# Reading the interface between a helical minibinder and a nuclease domain

A tyrosine presented on a loop was the landmark of this site on the target, a PD-(D/E)XK nuclease domain-containing protein. All structures and effects of sequence changes were predicted computationally, not measured.

Target: MDRPQGNIANSSGTVLEQNVVSTFKAKGFEVVKYSFWEKNKNKYGGELILKNVPFESIYGHKAYTEFLLKSKKYNLEIRIECKWQQSPGSVDEKLPYLYLNCVESMLENHIIIIIDGGGYKEGALKWIKESARTRKYQNSNMKNIQIMNIVEFMTWANNNF

Starting minibinder: SLKALEKLARNLIKHIEAYEEFLKETGVSEEEAKAKLEIYVSMLEEVLEAYAKELEEERRRQQ

Backbone model:
Amino acid sequence: MDRPQGNIANSSGTVLEQNVVSTFKAKGFEVVKYSFWEKNKNKYGGELILKNVPFESIYGHKAYTEFLLKSKKYNLEIRIECKWQQSPGSVDEKLPYLYLNCVESMLENHIIIIIDGGGYKEGALKWIKESARTRKYQNSNMKNIQIMNIVEFMTWANNNF
Amino acid sequence: SLKALEKLARNLIKHIEAYEEFLKETGVSEEEAKAKLEIYVSMLEEVLEAYAKELEEERRRQQ
């Protein structure tokens, strides 16, 4: 089995996030915490990957996604959520909640959910992919919600940026 | 407010419906699914009770 060097099993979610960061840094994007950017937007250029990006959940609580990709060159804003699970467990049961937050709560109309680790049940992945494809619960604001693993995400990024 | 409680109830109903469908798609038995949904159903009951109390308080304030 080809594993990254070091003790990556304990930080697999961190490795996923680092791959996203490294991918866009190599493409000339500046990496900034959302809270720093929010306080002084004029200090920053037009090509950004913002970290720890807030939204208000469907229950009114402050919540966060890992990234928001902003590009003036491409005139886009893409919210990026990272989900990692190596074995079946309670994390896949949060997918309906995540999906409804994408539809009802996140401000962006283009959302990428990166799901990896190999532990999600086939039915769980089918459910969220089909929900996104059929735009389930999207009555008043139609969104582009994409489900990708990390390899698909890196391929997508290399093809589009 | 009544509007905020209504929004919360509507979102909770959507979440219960989505989660029930998800549990079926992932092969969870009907009995296990009922147990997993119970927390969310209880939350909905609490929200609806709060809505009823707020509605009664608003009617009293308008008298």
């Amino acid at each position: 089995m080809d594993r990254p060097q070091g003790n990556i099993a304990n930080s697999s979610g961190t490795v996923l996030e680092q791959n996203v960061v490294s991918t866009f840094k190599a493409k000339g994007f500046e990496v900034v915490k959302y809270s720093f950017w929010e306080k002084n937007k004029n200090k920053y250029g037009g090509e950004l990957i913002l970290k720890n990006v807030p939204f208000e959940s469907i229950y009114g609580h402050k919540a966060y996604t890992e990234f928001l990709l902003k590009s003036k060159k491409y005139n886009l804003e893409i919210r990026i959520e990272c989900k990692w699970q190596q074995s079946p467990g309670s994390v896949d049961e949060k997918l309906p909640y995540l999906y409804l937050n994408c539809v009802e709560s996140m401000l962006e109309n283009h959302i990428i959910i990166i799901i990896d680790g190999g532990g999600y049940k086939e039915g769980a992945l089918k459910w969220i992919k089909e929900s996104a494809r059929t735009r389930k619960y999207q009555n008043s604001n139609m969104k582009n919600i994409q489900i990708m693993n990390i390899v698909e995400f890196m391929t997508w990024a290399n093809n589009n940026f | 407010s009544l509007k905020a409680l209504e929004k919360l109830a509507r979102n909770l109903i959507k979440h219960i419906e989505a989660y029930e469908e998800f549990l079926k798609e992932t092969g969870v038995s009907e009995e296990e699914a009922k147990a997993k949904l119970e927390i969310y159903v209880s939350m909905l009951e609490e929200v609806l009770e709060a809505y009823a109390k707020e509605l009664e308080e608003e009617r009293r304030r308008q008298q």

That tyrosine, target Y59, met L8, L12 and H15 of the binder's first helix. Further along, binder F22 lay among target P96, A124 and W127, while K36 reached from the second helix to target E93. Each variant was made from the best design so far, called the parent sequence.

## Along the first helix

Introducing L12A and E25A improved predicted binding. Both alanines kept their predecessors' partners, target Y59 and W127 respectively, and binder H15 gained contact with target I58. Small, helix-favoring side chains may have let the helix settle closer. Both replacements entered the parent sequence.

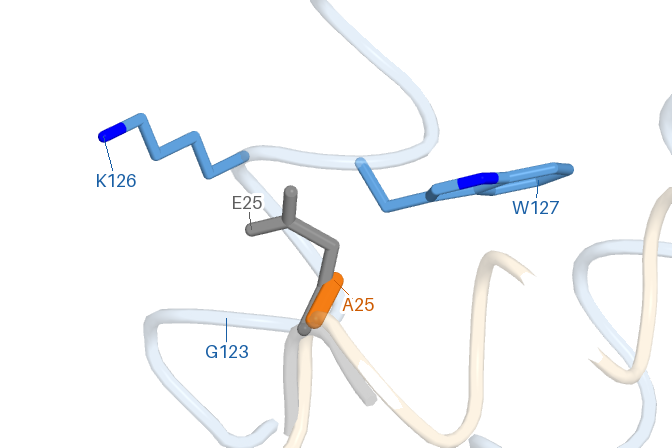
E25A near target G123, K126 and W127, with the old side chain gray, the new one orange and target residues blue. Throughout, dashed lines are the polar contacts of just the one model drawn; the description keeps to bonds found in a majority of the models.

Compared with the parent sequence, the variant carrying N11G, A12H and A18F showed a large loss of predicted affinity. Glycine gave up the hydrogen bond from binder N11 to the backbone of target I58, while histidine still touched target Y59. At position 18, phenylalanine traded target W127 for Y99 and L100, perhaps because a ring did not fit where alanine had.

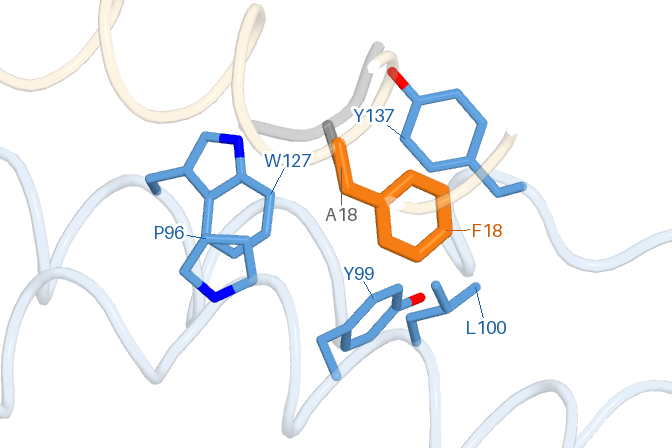
A18F among target P96, Y99, L100, W127 and Y137.

The effect of N11Q, A12F and K36Q on modelled binding was a steep reduction. Binder Q11 hydrogen-bonded to target E104 instead of the I58 backbone, and binder F12 stayed against target Y59. Target E93 lost its salt bridge to binder K36 and its hydrogen bond to binder Y19, so the cost may have come from both ends of the site.

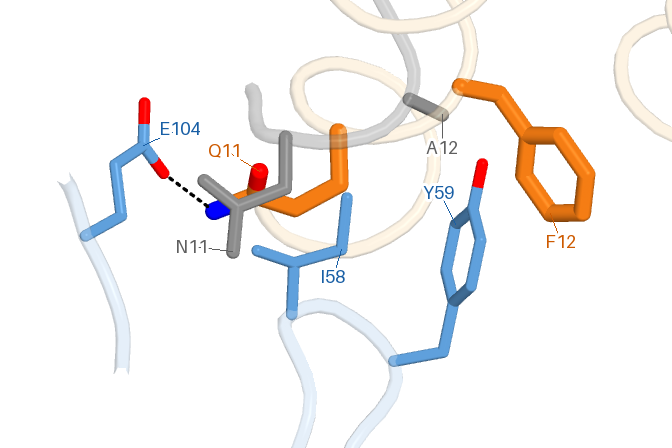
N11Q and A12F beside target I58, Y59 and E104.

Introducing H15Q, A18Y and E21M brought a sharp decline in predicted binding. In the parent sequence, H15 had hydrogen-bonded to target Y59, A18 had nestled against target W127 and Y137, and E21 had paired with target K136. The variant could not be placed reliably, so no new contacts were available to explain the decline.

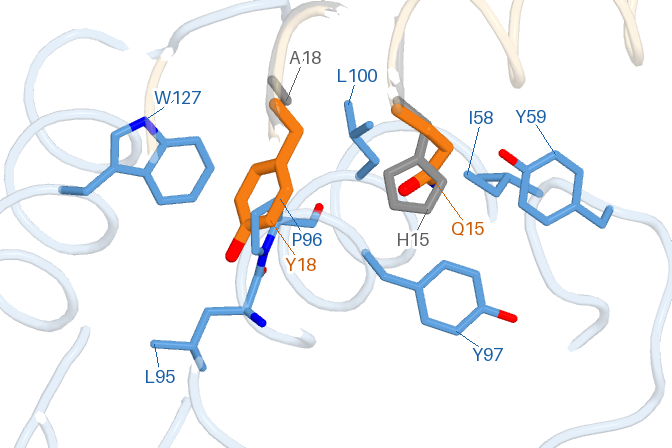
H15Q and A18Y laid onto the parent's pose, with target I58, Y59, Y97, L100 and W127.

## The charged edges

Relative to the parent sequence, the binder with R10D, N11L and K36G had far lower predicted affinity. Position 10 had no lasting target contact in either form. Leucine still touched target I58 but had no side-chain amide to bond with its backbone, and glycine removed the salt bridge to target E93. Either polar loss could have mattered.

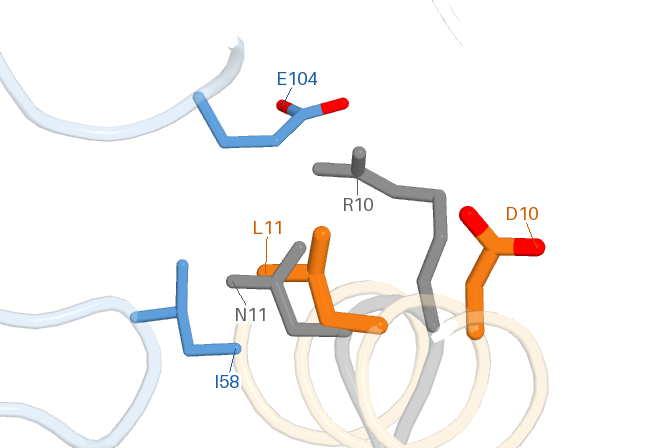
N11L and R10D with target I58 and E104.

The effect of E17L, E21R and A25M was weaker modelled binding. Position 17 only grazed target Y137 before and after, while methionine reached target K126 as well as W127. Arginine put a positive charge beside target K136, where glutamate had formed a salt bridge, making repulsion a plausible cause.

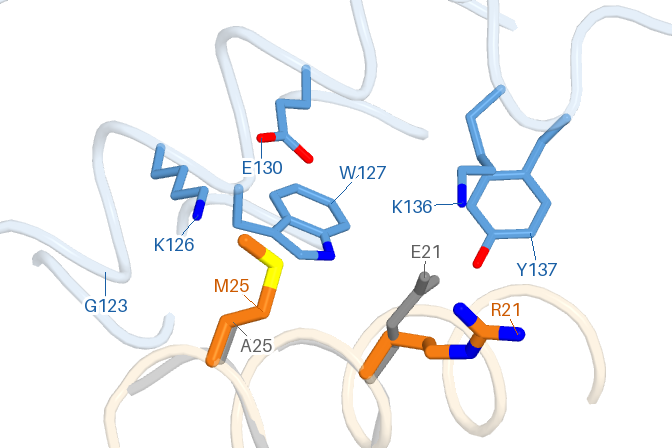
A25M and E21R near target K126, W127, K136 and Y137.

## The tryptophan patch and its neighbors

Introducing F22L, T26I and Q62S improved predicted binding. Leucine kept the contacts with target P96, A124 and W127 but withdrew from D92, E93 and L95. Isoleucine covered target K121, G123 and A124 as threonine had, with a more hydrophobic surface, and position 62 stayed clear of the target. Binder E17 and E21 gained hydrogen bonds to target Y137 and W127 respectively, suggesting a better-seated helix. All three replacements were carried forward.

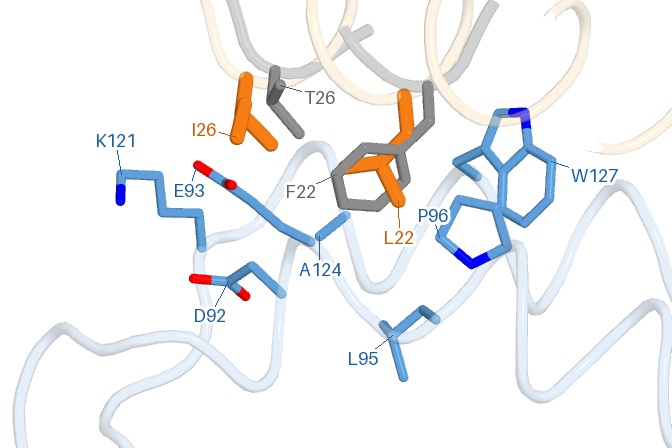
F22L and T26I among target D92, E93, P96, K121, A124 and W127.

Against this new parent sequence, the variant with N11A, A12V and L22F showed a large drop in predicted affinity. Phenylalanine recovered its former contacts, and valine stayed on target Y59. However, alanine could not hydrogen-bond to the target I58 backbone, and binder E17 lost its bond to target Y137. Both losses may have contributed.

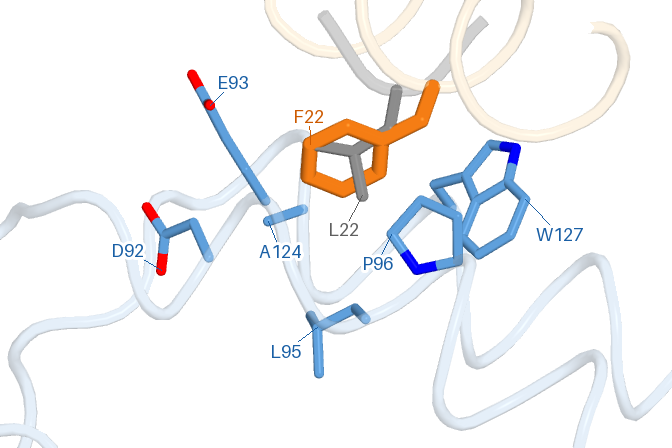
L22F among target D92, E93, L95, P96, A124 and W127.

## Around target Y59 and E93

The effect of L8A and K53R on modelled binding was a reduction. Binder L8 had rested against target Y59, which alanine scarcely reached, and binder H15 also lost its packing there. Position 53 remained outside the interface, so a less well covered tyrosine was the likelier explanation.

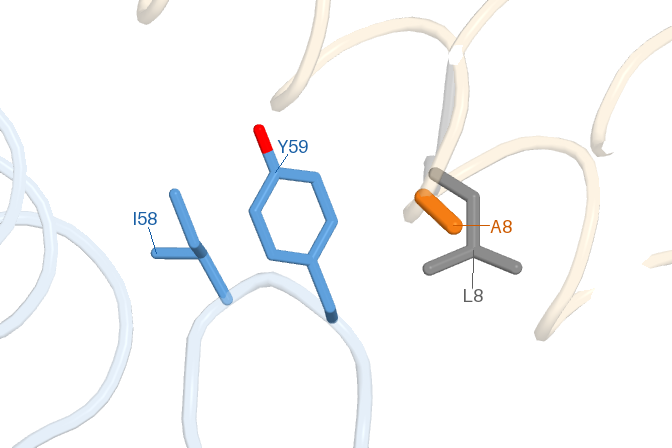
L8A beside target I58 and Y59.

Introducing Y19H, L23W and Y40H gave much weaker predicted binding. Binder H19 touched target E93 and P96 but lacked the hydrogen bond that tyrosine had made to E93, possibly because it was too short. Tryptophan only brushed target E93, where leucine had sat closely, and position 40 lost its faint contact with target Y59.

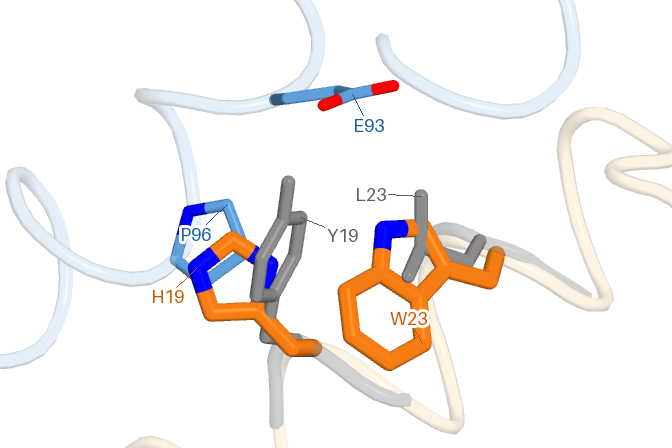
Y19H and L23W with target E93 and P96.

Compared with the parent sequence, the binder carrying L8A, Y51K and L55V showed little change in predicted affinity and was not kept. Alanine again drew back from target Y59, but binder L44 and V47 moved onto that residue, perhaps compensating. The new lysine lightly touched target Y59 and G60, while position 55 stayed out of contact.

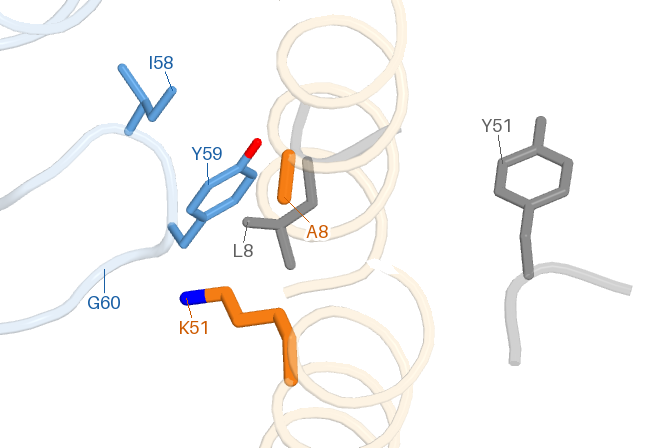
L8A and Y51K near target I58, Y59 and G60.

With Y19L, L22M and L23Y, modelled binding was comparable to that of the parent sequence, which was retained. Binder L19 traded the hydrogen bond to target E93 for nonpolar contact with P96. Methionine extended to target D92 and L95, and the new tyrosine kept position 23 against E93. The added packing may have offset the missing bond.

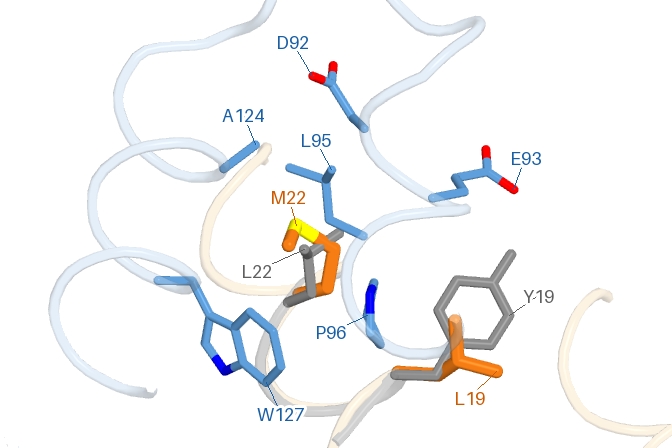
L22M and Y19L among target D92, E93, L95, P96, A124 and W127.

Introducing just L8A and Y51K produced no clear shift in predicted binding, and the parent sequence stood. Unlike the tyrosine it replaced, binder K51 lay against target Y59, again with L44 and V47. Lysine's long aliphatic stem can cover an aromatic ring and may have helped replace the missing leucine.

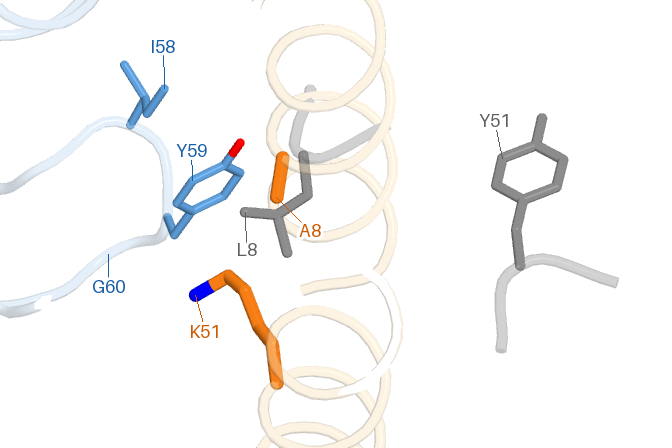
L8A and Y51K beside target I58, Y59 and G60.

Relative to the parent sequence, the variant with L8A and I13V lost predicted affinity. Neither side chain at position 13 held a target contact. Alanine made only glancing contact with the target loop, and binder H15 lost its packing against target I58 and Y59, this time with no new support from the second helix.

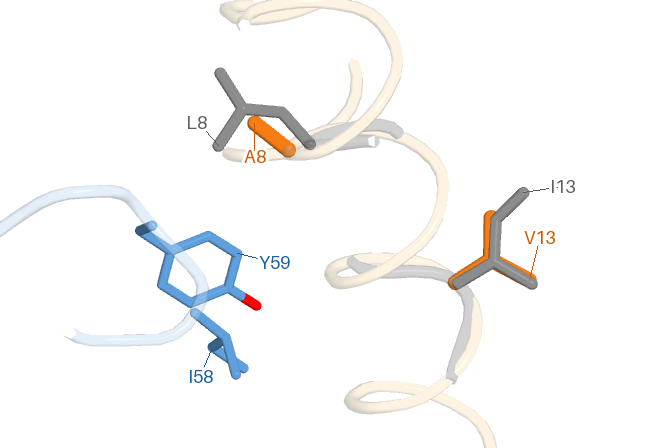
L8A and I13V with target I58 and Y59.

## Both ends of the site and the second helix

The effect of N11Y, L22Q and I39L on modelled binding was a severe reduction. No dependable placement emerged, so the cause stayed uncertain. The replacements removed the asparagine that had bonded to target I58 and made a hydrophobic contact beside target W127 polar. Binder I39 had not been part of the interface.

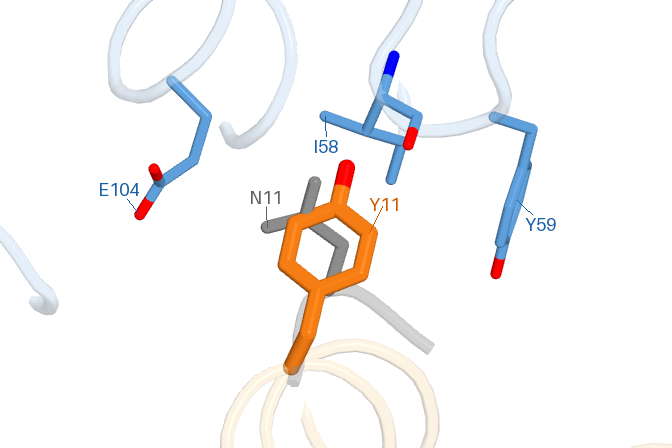
N11Y laid onto the parent's pose, with target I58, Y59 and E104.

Introducing L8A and L55V caused a large decline in predicted binding. Position 8 again loosened from target Y59, and binder H15 left target I58. Position 55 made no lasting target contact, so the contacts did not explain the size of the loss. The earlier variant that also carried Y51K had matched the parent sequence, indicating that lysine compensated in this background.

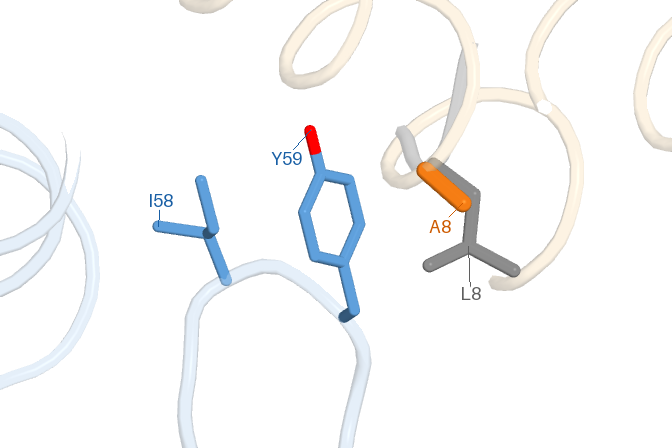
L8A near target I58 and Y59.

Compared with the parent sequence, the binder with L22F, I39E and Y40L had about the same predicted affinity and was not adopted. Phenylalanine regained target D92, E93 and L95, while binder E39 and L40 sat away from the target. Binder N11 lost its bond to the target I58 backbone, perhaps balanced by a new backbone hydrogen bond between binder A18 and target Y137.

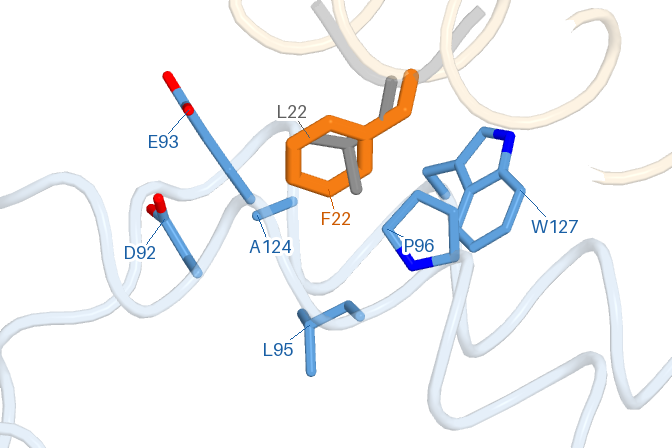
L22F with target D92, E93, L95, P96, A124 and W127.

## The interface as a whole

The best design carried L12A, F22L, E25A, T26I and Q62S, and its predicted binding was far better than the start's, with a confidently modelled interface. These replacements arrived in groups, so none could be credited alone.

Final minibinder: SLKALEKLARNAIKHIEAYEELLKAIGVSEEEAKAKLEIYVSMLEEVLEAYAKELEEERRRSQ

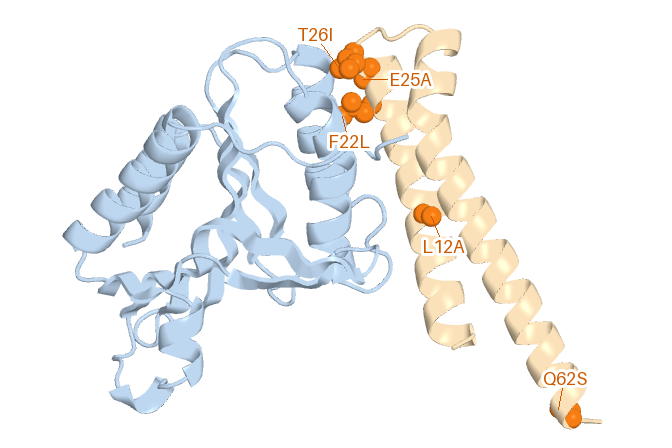
The final complex, with the target pale blue, the binder pale orange and side chains that differ from the start as orange spheres.

At the target's I58 and Y59 loop, the predictions favored hydrogen bonds from binder N11 and H15, a small residue at 12 and a leucine at 8 to cover the tyrosine. Around target W127, they favored alanines at binder positions 18 and 25 and hydrophobic side chains at 22 and 26. Leucine served at 22, though methionine and phenylalanine were tolerated in some combinations. At the edges, the favored design paired binder K14, E21 and K36 with the opposite charges of target E104, K136 and E93, and binder Y19 added a hydrogen bond to E93.

With the caution that every variant combined replacements, the predictions argued against replacing binder N11 or K36, enlarging positions 12 or 18, making 22 polar, placing a positive charge beside target K136, or shortening binder L8 without giving target Y59 other cover.